Side-chain changes in a helical minibinder for a rosid protein

The surface covered by the binder was a stretch of hydrophobic side chains from the target's strands and loops, flanked by its amino terminus, nearby helices and some charged residues. The target was a rosid protein annotated as "Detected protein of confused Function". The binder had 63 residues, with a long first helix that made most of the contacts and a second helix that met one edge of the site. All structures and binding effects here were computed, not measured, and may be mistaken.

Target sequence: MAQRMVGSVNDWSTVKLALDIGCGRGILLNAVATQLKKTGSSGRVVGLDPSKRTTLSTLRTANVEGVGEYVTCREGDVRSLPFGDNYFDVVVSAVFVHTVGKEYGHRTVQAAAERMRVLGEMVRVLKPGGVGVLWDLLHVPEYVRRLQDLKMEDIRVSERVTAFMVSSHMVSFRKPSQHVVGSGEVRLDWRC

Starting binder sequence: SLEGLFTDREKRNEFLLMRQFARSVFEYMLEENGDEVDEEEMDEEFDEFMEENEEEFLRLVEQ

Modelled complex:
């Protein structure tokens, strides 16, 4: 799965900043870092997780894998990312978004609103033309609907892992390039 | 040699990622069934789940 998610990005040599939301023990994070290292990129990957306990173990793992210089890790609120608009070239998340808002019960409107907030933040911090990749076991139809409402392009869904009677899906998308306002050649992308 | 070591890391990372996925499925199934499990027993219950599903898990890792 990590290699399939990384493979959804066409050209890692152009990636300067990537974000892994809900990075956990850093497995996907280090796969991204390995890809940056392979391309000789000056790029970096940031891991963000709501748990401070994962930060130290994630950095230790990155060092053991020889990619520590490509990785930073932060504890933070995934519903309010500590980054500016249009900051990352790539945003990824694996087996995480379904956990957001579970304190309300995963089927509640409150939990769904929290997950939609995370998706909104993923799109906000993604650069125009940037790529997002998600892998999750639950709520994939609502993720797709949110990405459509946010006017994301090239939304692709594929079933990747079906195990223990549960199907999981990978969702990839691209944030539209911004249009330059000018006479005769203007195409306007509507934000939100 | 380095390629061999790198391949082993990729397999180890795939194993860990699939185990994380299996844990998420296990927790979802508990919630759907309305089962209550103490935090102290959660790891033991998960280990039992993994033993019961060992063959399926190994197929996921090896695909």

Every substitution was made in the binder. Each variant was built from and compared with the reference, meaning the best design up to that point, which at first was the starting binder.

Variant 1. Glu32Gln and Leu60Phe were made together. Glu32, in the first helix, had formed a hydrogen bond with target His106 and a salt bridge with target Arg107, while Leu60, in the second, had rested against target Ala163. The variant was expected to be a weaker binder and was set aside. It could not be placed reliably on the target, so its contacts were unknown. Either the lost charge or the bulkier ring could have been responsible.

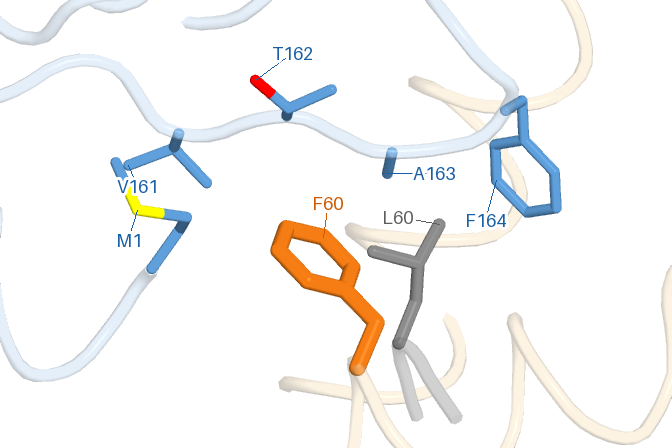
Leu60Phe near target Met1, Val161, Ala163 and Phe164, with the old side chain in gray, the new one in orange and target residues in blue. Throughout, dashed lines are the polar contacts of just the one model drawn; the description keeps to bonds found in a majority of the models.

Variant 2. Glu56Leu changed a second-helix residue that had touched target Ala163 and Phe164 and hydrogen-bonded to the backbone of the latter. The substitution was predicted to be neutral and was not kept. Leucine retained only the contact with Phe164, which binder Met29 now also reached. New hydrophobic contact may have offset the missing hydrogen bond.

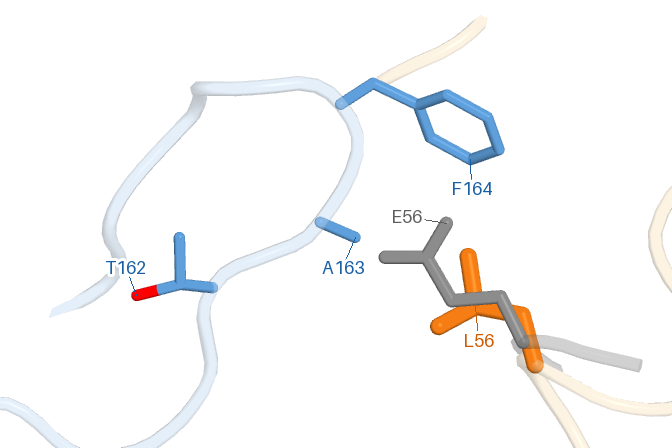
Glu56Leu beside target Thr162, Ala163 and Phe164.

Variant 3. Arg9Lys, Arg12Ser and Phe57Pro were combined. Arg9 had lain against target Glu65 and hydrogen-bonded to its backbone, Arg12 had only grazed that residue, and Phe57 had contacted target Phe164. The calculation strongly disfavored this variant, and it was dropped. No dependable binding geometry emerged. Proline lacks the backbone NH that a helix needs, making Phe57Pro a plausible cause, although the arginine changes could also have contributed.

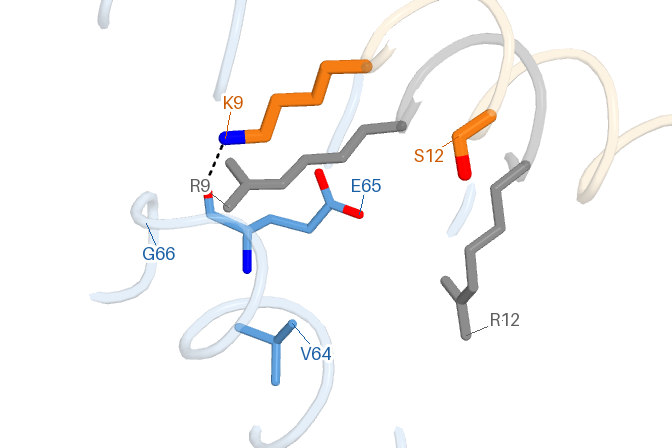
Arg9Lys and Arg12Ser near target Val64, Glu65 and Gly66.

Variant 4. Met18Trp replaced a first-helix methionine that had leaned on target Met1 and Trp135. It was predicted to stabilize the complex, and this variant became the reference. Tryptophan kept those partners and extended to target Val161 and Ala163. Nearby, binder Phe21 gained contact with target Leu137 and Ala163, and binder Ser24 formed a hydrogen bond with target His98. The broad indole ring probably covered this hydrophobic patch more completely than the slender methionine had.

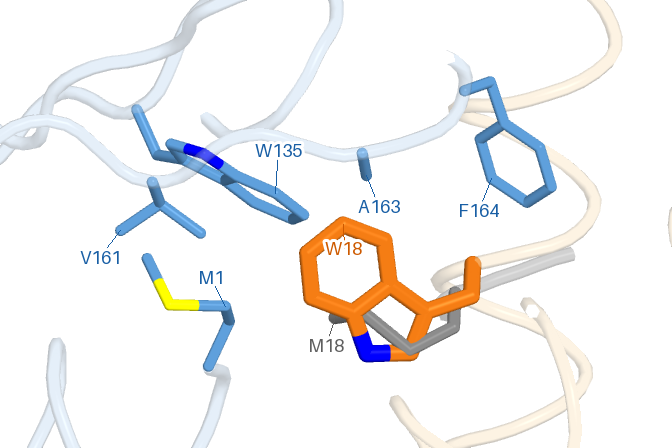
Met18Trp among target Met1, Trp135, Val161, Ala163 and Phe164.

Variant 5. Ala22Pro was paired with Glu32His. Ala22 had sat against target Phe164, and Glu32 had made its polar contacts with target His106 and Arg107. The pair was predicted to be highly deleterious and was discarded. The binder's position on the target became uncertain. Proline could have distorted the middle of the main binding helix, and histidine could not supply a negative charge for Arg107, but these effects were not separated.

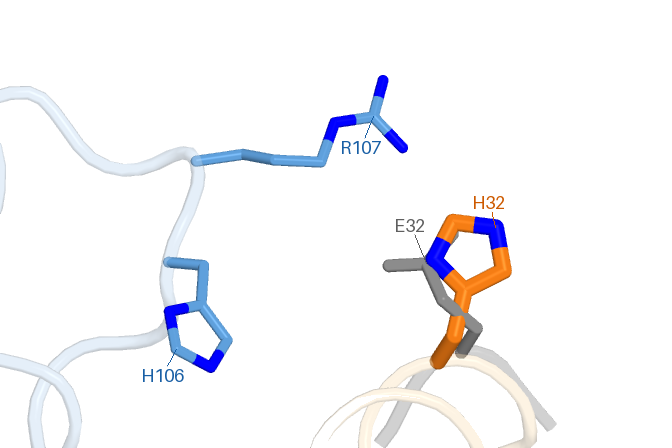
Glu32His near target His106 and Arg107.

Variant 6. Glu14Lys, Ala22Val and Glu32Tyr altered the first helix along its length. Glu14 had hydrogen-bonded to the backbone of target Met1, Ala22 had touched target Phe164, and Glu32 had paired with target His106 and Arg107. The variant was expected to be a much weaker binder, so the reference stayed. No trustworthy complex was obtained. Removing the acidic groups may have broken polar contacts, and the branched valine may have crowded Phe164.

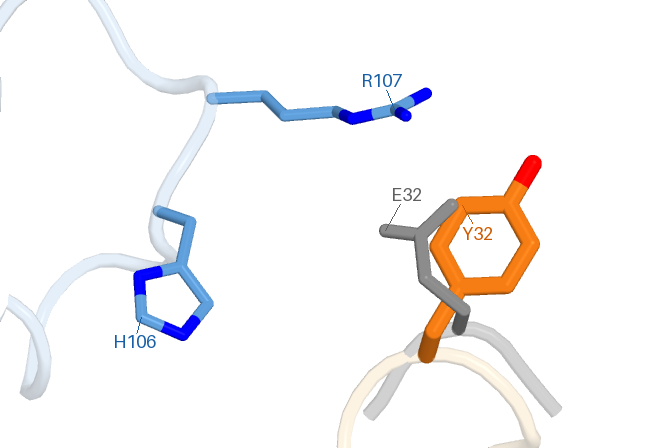
Glu32Tyr near target His106 and Arg107.

Variant 7. Leu16Gly removed a first-helix side chain that had contacted target Ile27. The calculation neither favored nor disfavored the change, and it was not adopted. Glycine hardly reached Ile27, while binder Glu14 gained a hydrogen bond to the backbone of target Ala2. The leucine apparently contributed little, a reminder that a visible contact need not be an important one.

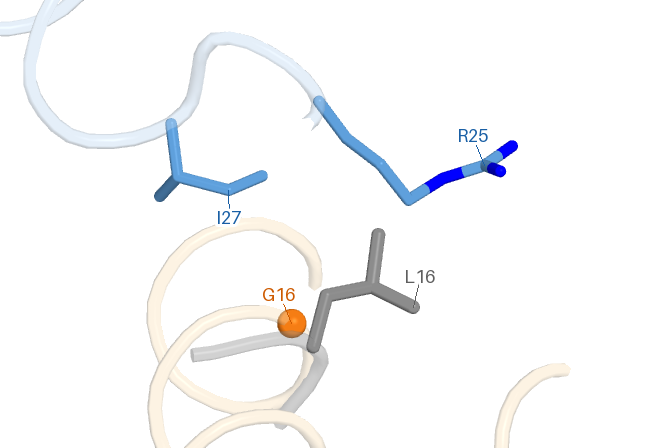
Leu16Gly beside target Arg25 and Ile27.

Variant 8. Asn13Phe was introduced along with Leu16Gly. Both original residues had touched target Ile27, and Asn13 had also hydrogen-bonded to target Glu65. The combination was expected to enhance affinity, and both substitutions entered the reference. Phe13 lay against target Ile27, Asn30, Ala31 and Glu65, while Gly16 again made only marginal contact. Binder Arg9 and Arg12 formed salt bridges with Glu65, although hydrogen bonds to target His98 and His106 were lost farther along the helix. Because Leu16Gly alone had been neutral, the gain probably came from the phenylalanine, whose ring could cover more of the target's helical surface than asparagine.

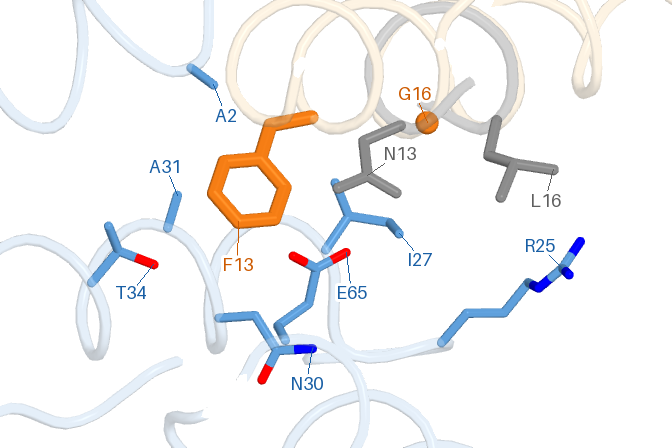
Asn13Phe and Leu16Gly near target Ile27, Asn30, Ala31, Thr34 and Glu65.

Variant 9. Val25Ile slightly enlarged a first-helix residue that had touched target Phe164 and Val166. Predicted affinity was essentially unchanged, and valine was retained. Isoleucine met the same partners, so its extra carbon seemed to find little useful surface.

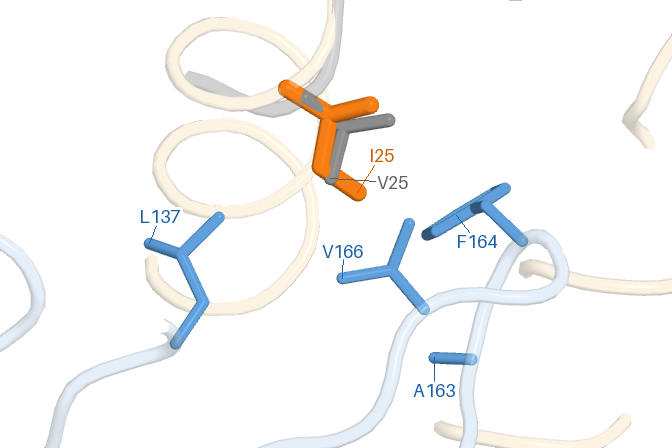
Val25Ile beside target Leu137, Ala163, Phe164 and Val166.

Variant 10. Arg9Gln, Gln20Leu and Val25Ala were made together. Arg9 had formed a salt bridge with target Glu65 and a hydrogen bond to its backbone. Gln20 had contacted target Val95 and hydrogen-bonded to the backbone of target Ala94, and Val25 had touched target Phe164 and Val166. This variant was expected to be a stronger binder and became the reference. Gln9 hydrogen-bonded to both the backbone and side chain of Glu65, Leu20 kept only Val95, and Ala25 kept only Val166. Binder Glu10 also gained a salt bridge with target Lys38. Leucine may have suited the nonpolar Val95, and both leucine and alanine favor helices, but no single substitution could be credited.

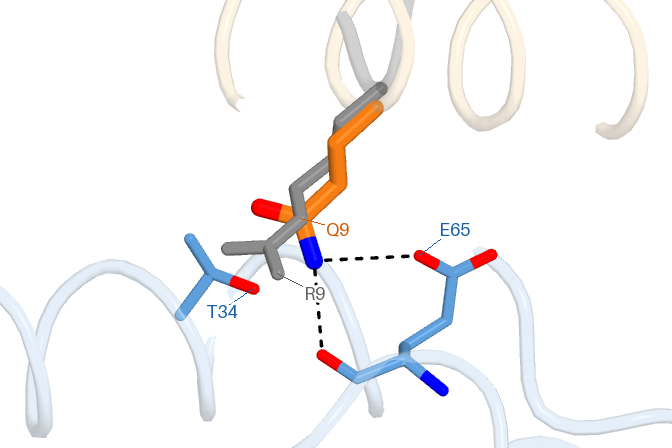
Arg9Gln near target Thr34 and Glu65.

Variant 11. Arg19Ser, Phe21Leu and Glu27Arg all fell in the first helix. Arg19 and Glu27 had no persistent partners, whereas Phe21 had nestled among target Val95, Trp135, Leu137, Ala163, Phe164 and Ser168. The set was predicted to destabilize the complex and was not carried forward. Leu21 lost Ala163, Phe164 and Ser168, Ser19 stayed clear of the target, and the new Arg27 approached target Lys102. Poorer filling of the central site and repulsion between positive charges were both possible causes.

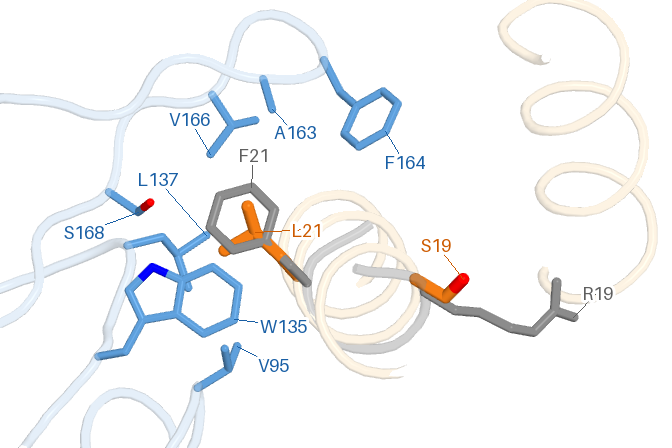
Phe21Leu and Arg19Ser, shown with target Val95, Trp135, Leu137, Ala163 and Phe164.

Variant 12. Leu17Met accompanied Phe21Leu. Leu17 had contacted target Ala2, Ile27 and Trp135, and Phe21 had occupied the central site around target Trp135, Leu137 and Phe164. The pair was predicted to be neutral, leaving the reference in place. Met17 additionally reached target Met1 and Leu28, while Leu21 touched target Trp135, Phe164 and Val166. The flexible methionine may have compensated for the smaller residue one helical turn away.

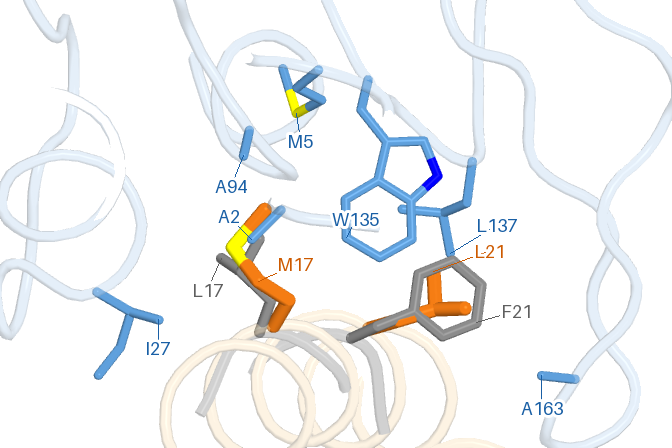
Phe21Leu and Leu17Met near target Ala2, Ile27, Trp135, Leu137 and Ala163.

Variant 13. Leu17Met was combined with Asp38Thr in the binder's loop and Glu52Arg in its second helix. Of the original residues, only Leu17 had consistently touched the target, at Ala2, Ile27 and Trp135. The calculation showed no clear preference, and none of the substitutions was kept. Met17 added target Leu28, while Thr38 and Arg52 remained out of contact. Methionine therefore seemed an acceptable alternative to leucine, with no evident advantage.

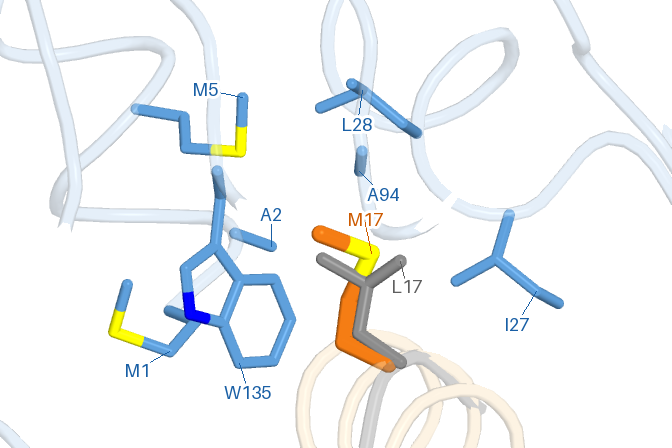
Leu17Met among target Ala2, Ile27, Leu28 and Trp135.

Variant 14. Trp18Phe shrank the aromatic side chain that had lain against target Met1, Trp135 and Ala163. It was expected to reduce affinity, so tryptophan stayed. Phenylalanine kept Met1 and Trp135 but exchanged Ala163 for target Val161, and binder Glu14 lost contacts with target Ala2 and Gln3. Together with the earlier methionine comparison, this suggested that the patch called for the full size of the indole ring.

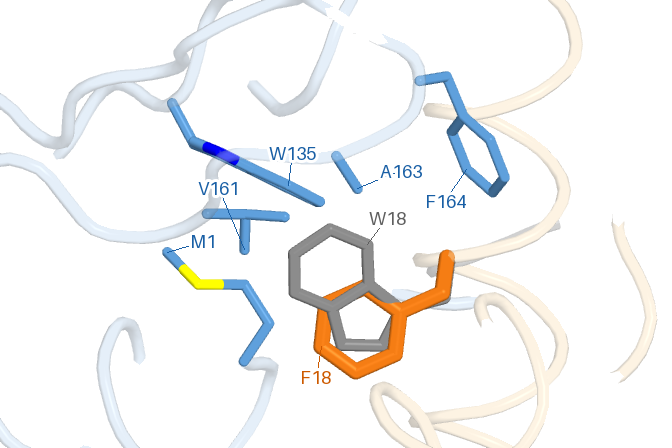
Trp18Phe among target Met1, Trp135, Val161, Ala163 and Phe164.

Variant 15. Phe21Leu was paired with Phe26Leu. Phe21 had filled the central hydrophobic site, whereas Phe26 had made no lasting contact with the target. The variant was disfavored by the calculation and set aside. Leu21 kept target Val95, Trp135 and Leu137 but lost Ala163, Phe164 and Ser168, and Leu26 stayed off the interface. Leucine at position 21 had thus been tolerated only alongside Met17, which suggested a need for bulk here, although Phe26Leu might also have disturbed the binder's own fold.

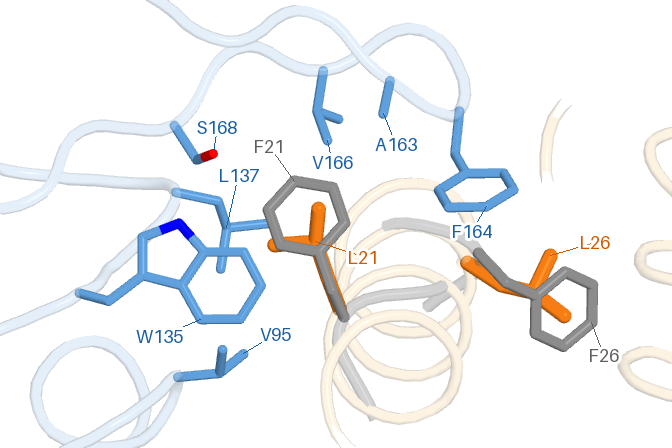
Phe21Leu and Phe26Leu, shown with target Val95, Trp135, Leu137, Ala163 and Phe164.

Variant 16. Ser24Ala removed the hydroxyl from a first-helix residue that had touched target Leu137. The substitution was predicted to be neutral and was not adopted. Alanine made the same contact, so the hydroxyl appeared dispensable in this reference.

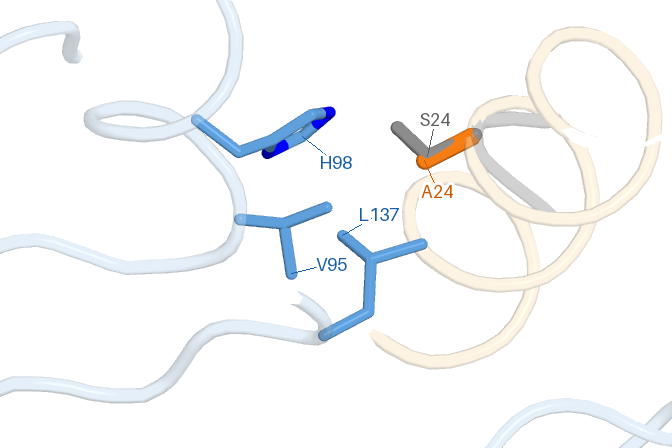
Ser24Ala near target Val95, His98 and Leu137.

The best design overall was variant 10, carrying Arg9Gln, Asn13Phe, Leu16Gly, Met18Trp, Gln20Leu and Val25Ala. It was expected to be a much stronger binder than the starting design, and its interface was modelled with confidence.

Final binder sequence: SLEGLFTDQEKRFEFGLWRLFARSAFEYMLEENGDEVDEEEMDEEFDEFMEENEEEFLRLVEQ

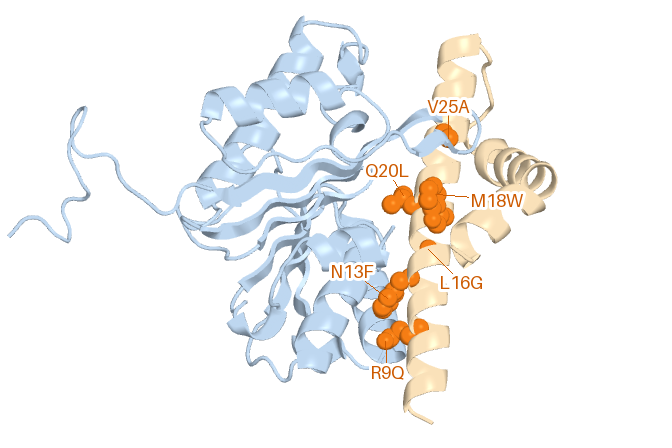
The final complex, with the target in pale blue, the binder in pale orange and the side chains that differ from the start as orange spheres.

For this target, the predictions favored large aromatic side chains along the binder's first helix: Phe13 against target Asn30, Ala31 and Thr34, Trp18 over target Met1, Trp135 and Ala163, and, less conclusively, Phe21 among target Val95, Trp135, Leu137 and Phe164. Leucine or methionine suited binder position 17, and small residues were enough at positions 16, 24 and 25. Binder Ala22, Phe49, Asn53, Glu56, Phe57 and Leu60 surrounded target Phe164.

The favored design also kept polar partners around this hydrophobic center. Binder Gln9 and Arg12 met target Glu65, binder Glu14 bonded to the target's amino-terminal backbone, and binder Glu10, Glu31 and Glu32 paired with target Lys38, Lys102 and Arg107, respectively. The calculation argued most directly against shrinking Trp18. It also disfavored variants that put proline in a helix, replaced Glu32 or brought a positive charge near target Lys102, though each of those changes was seen only in combination with others.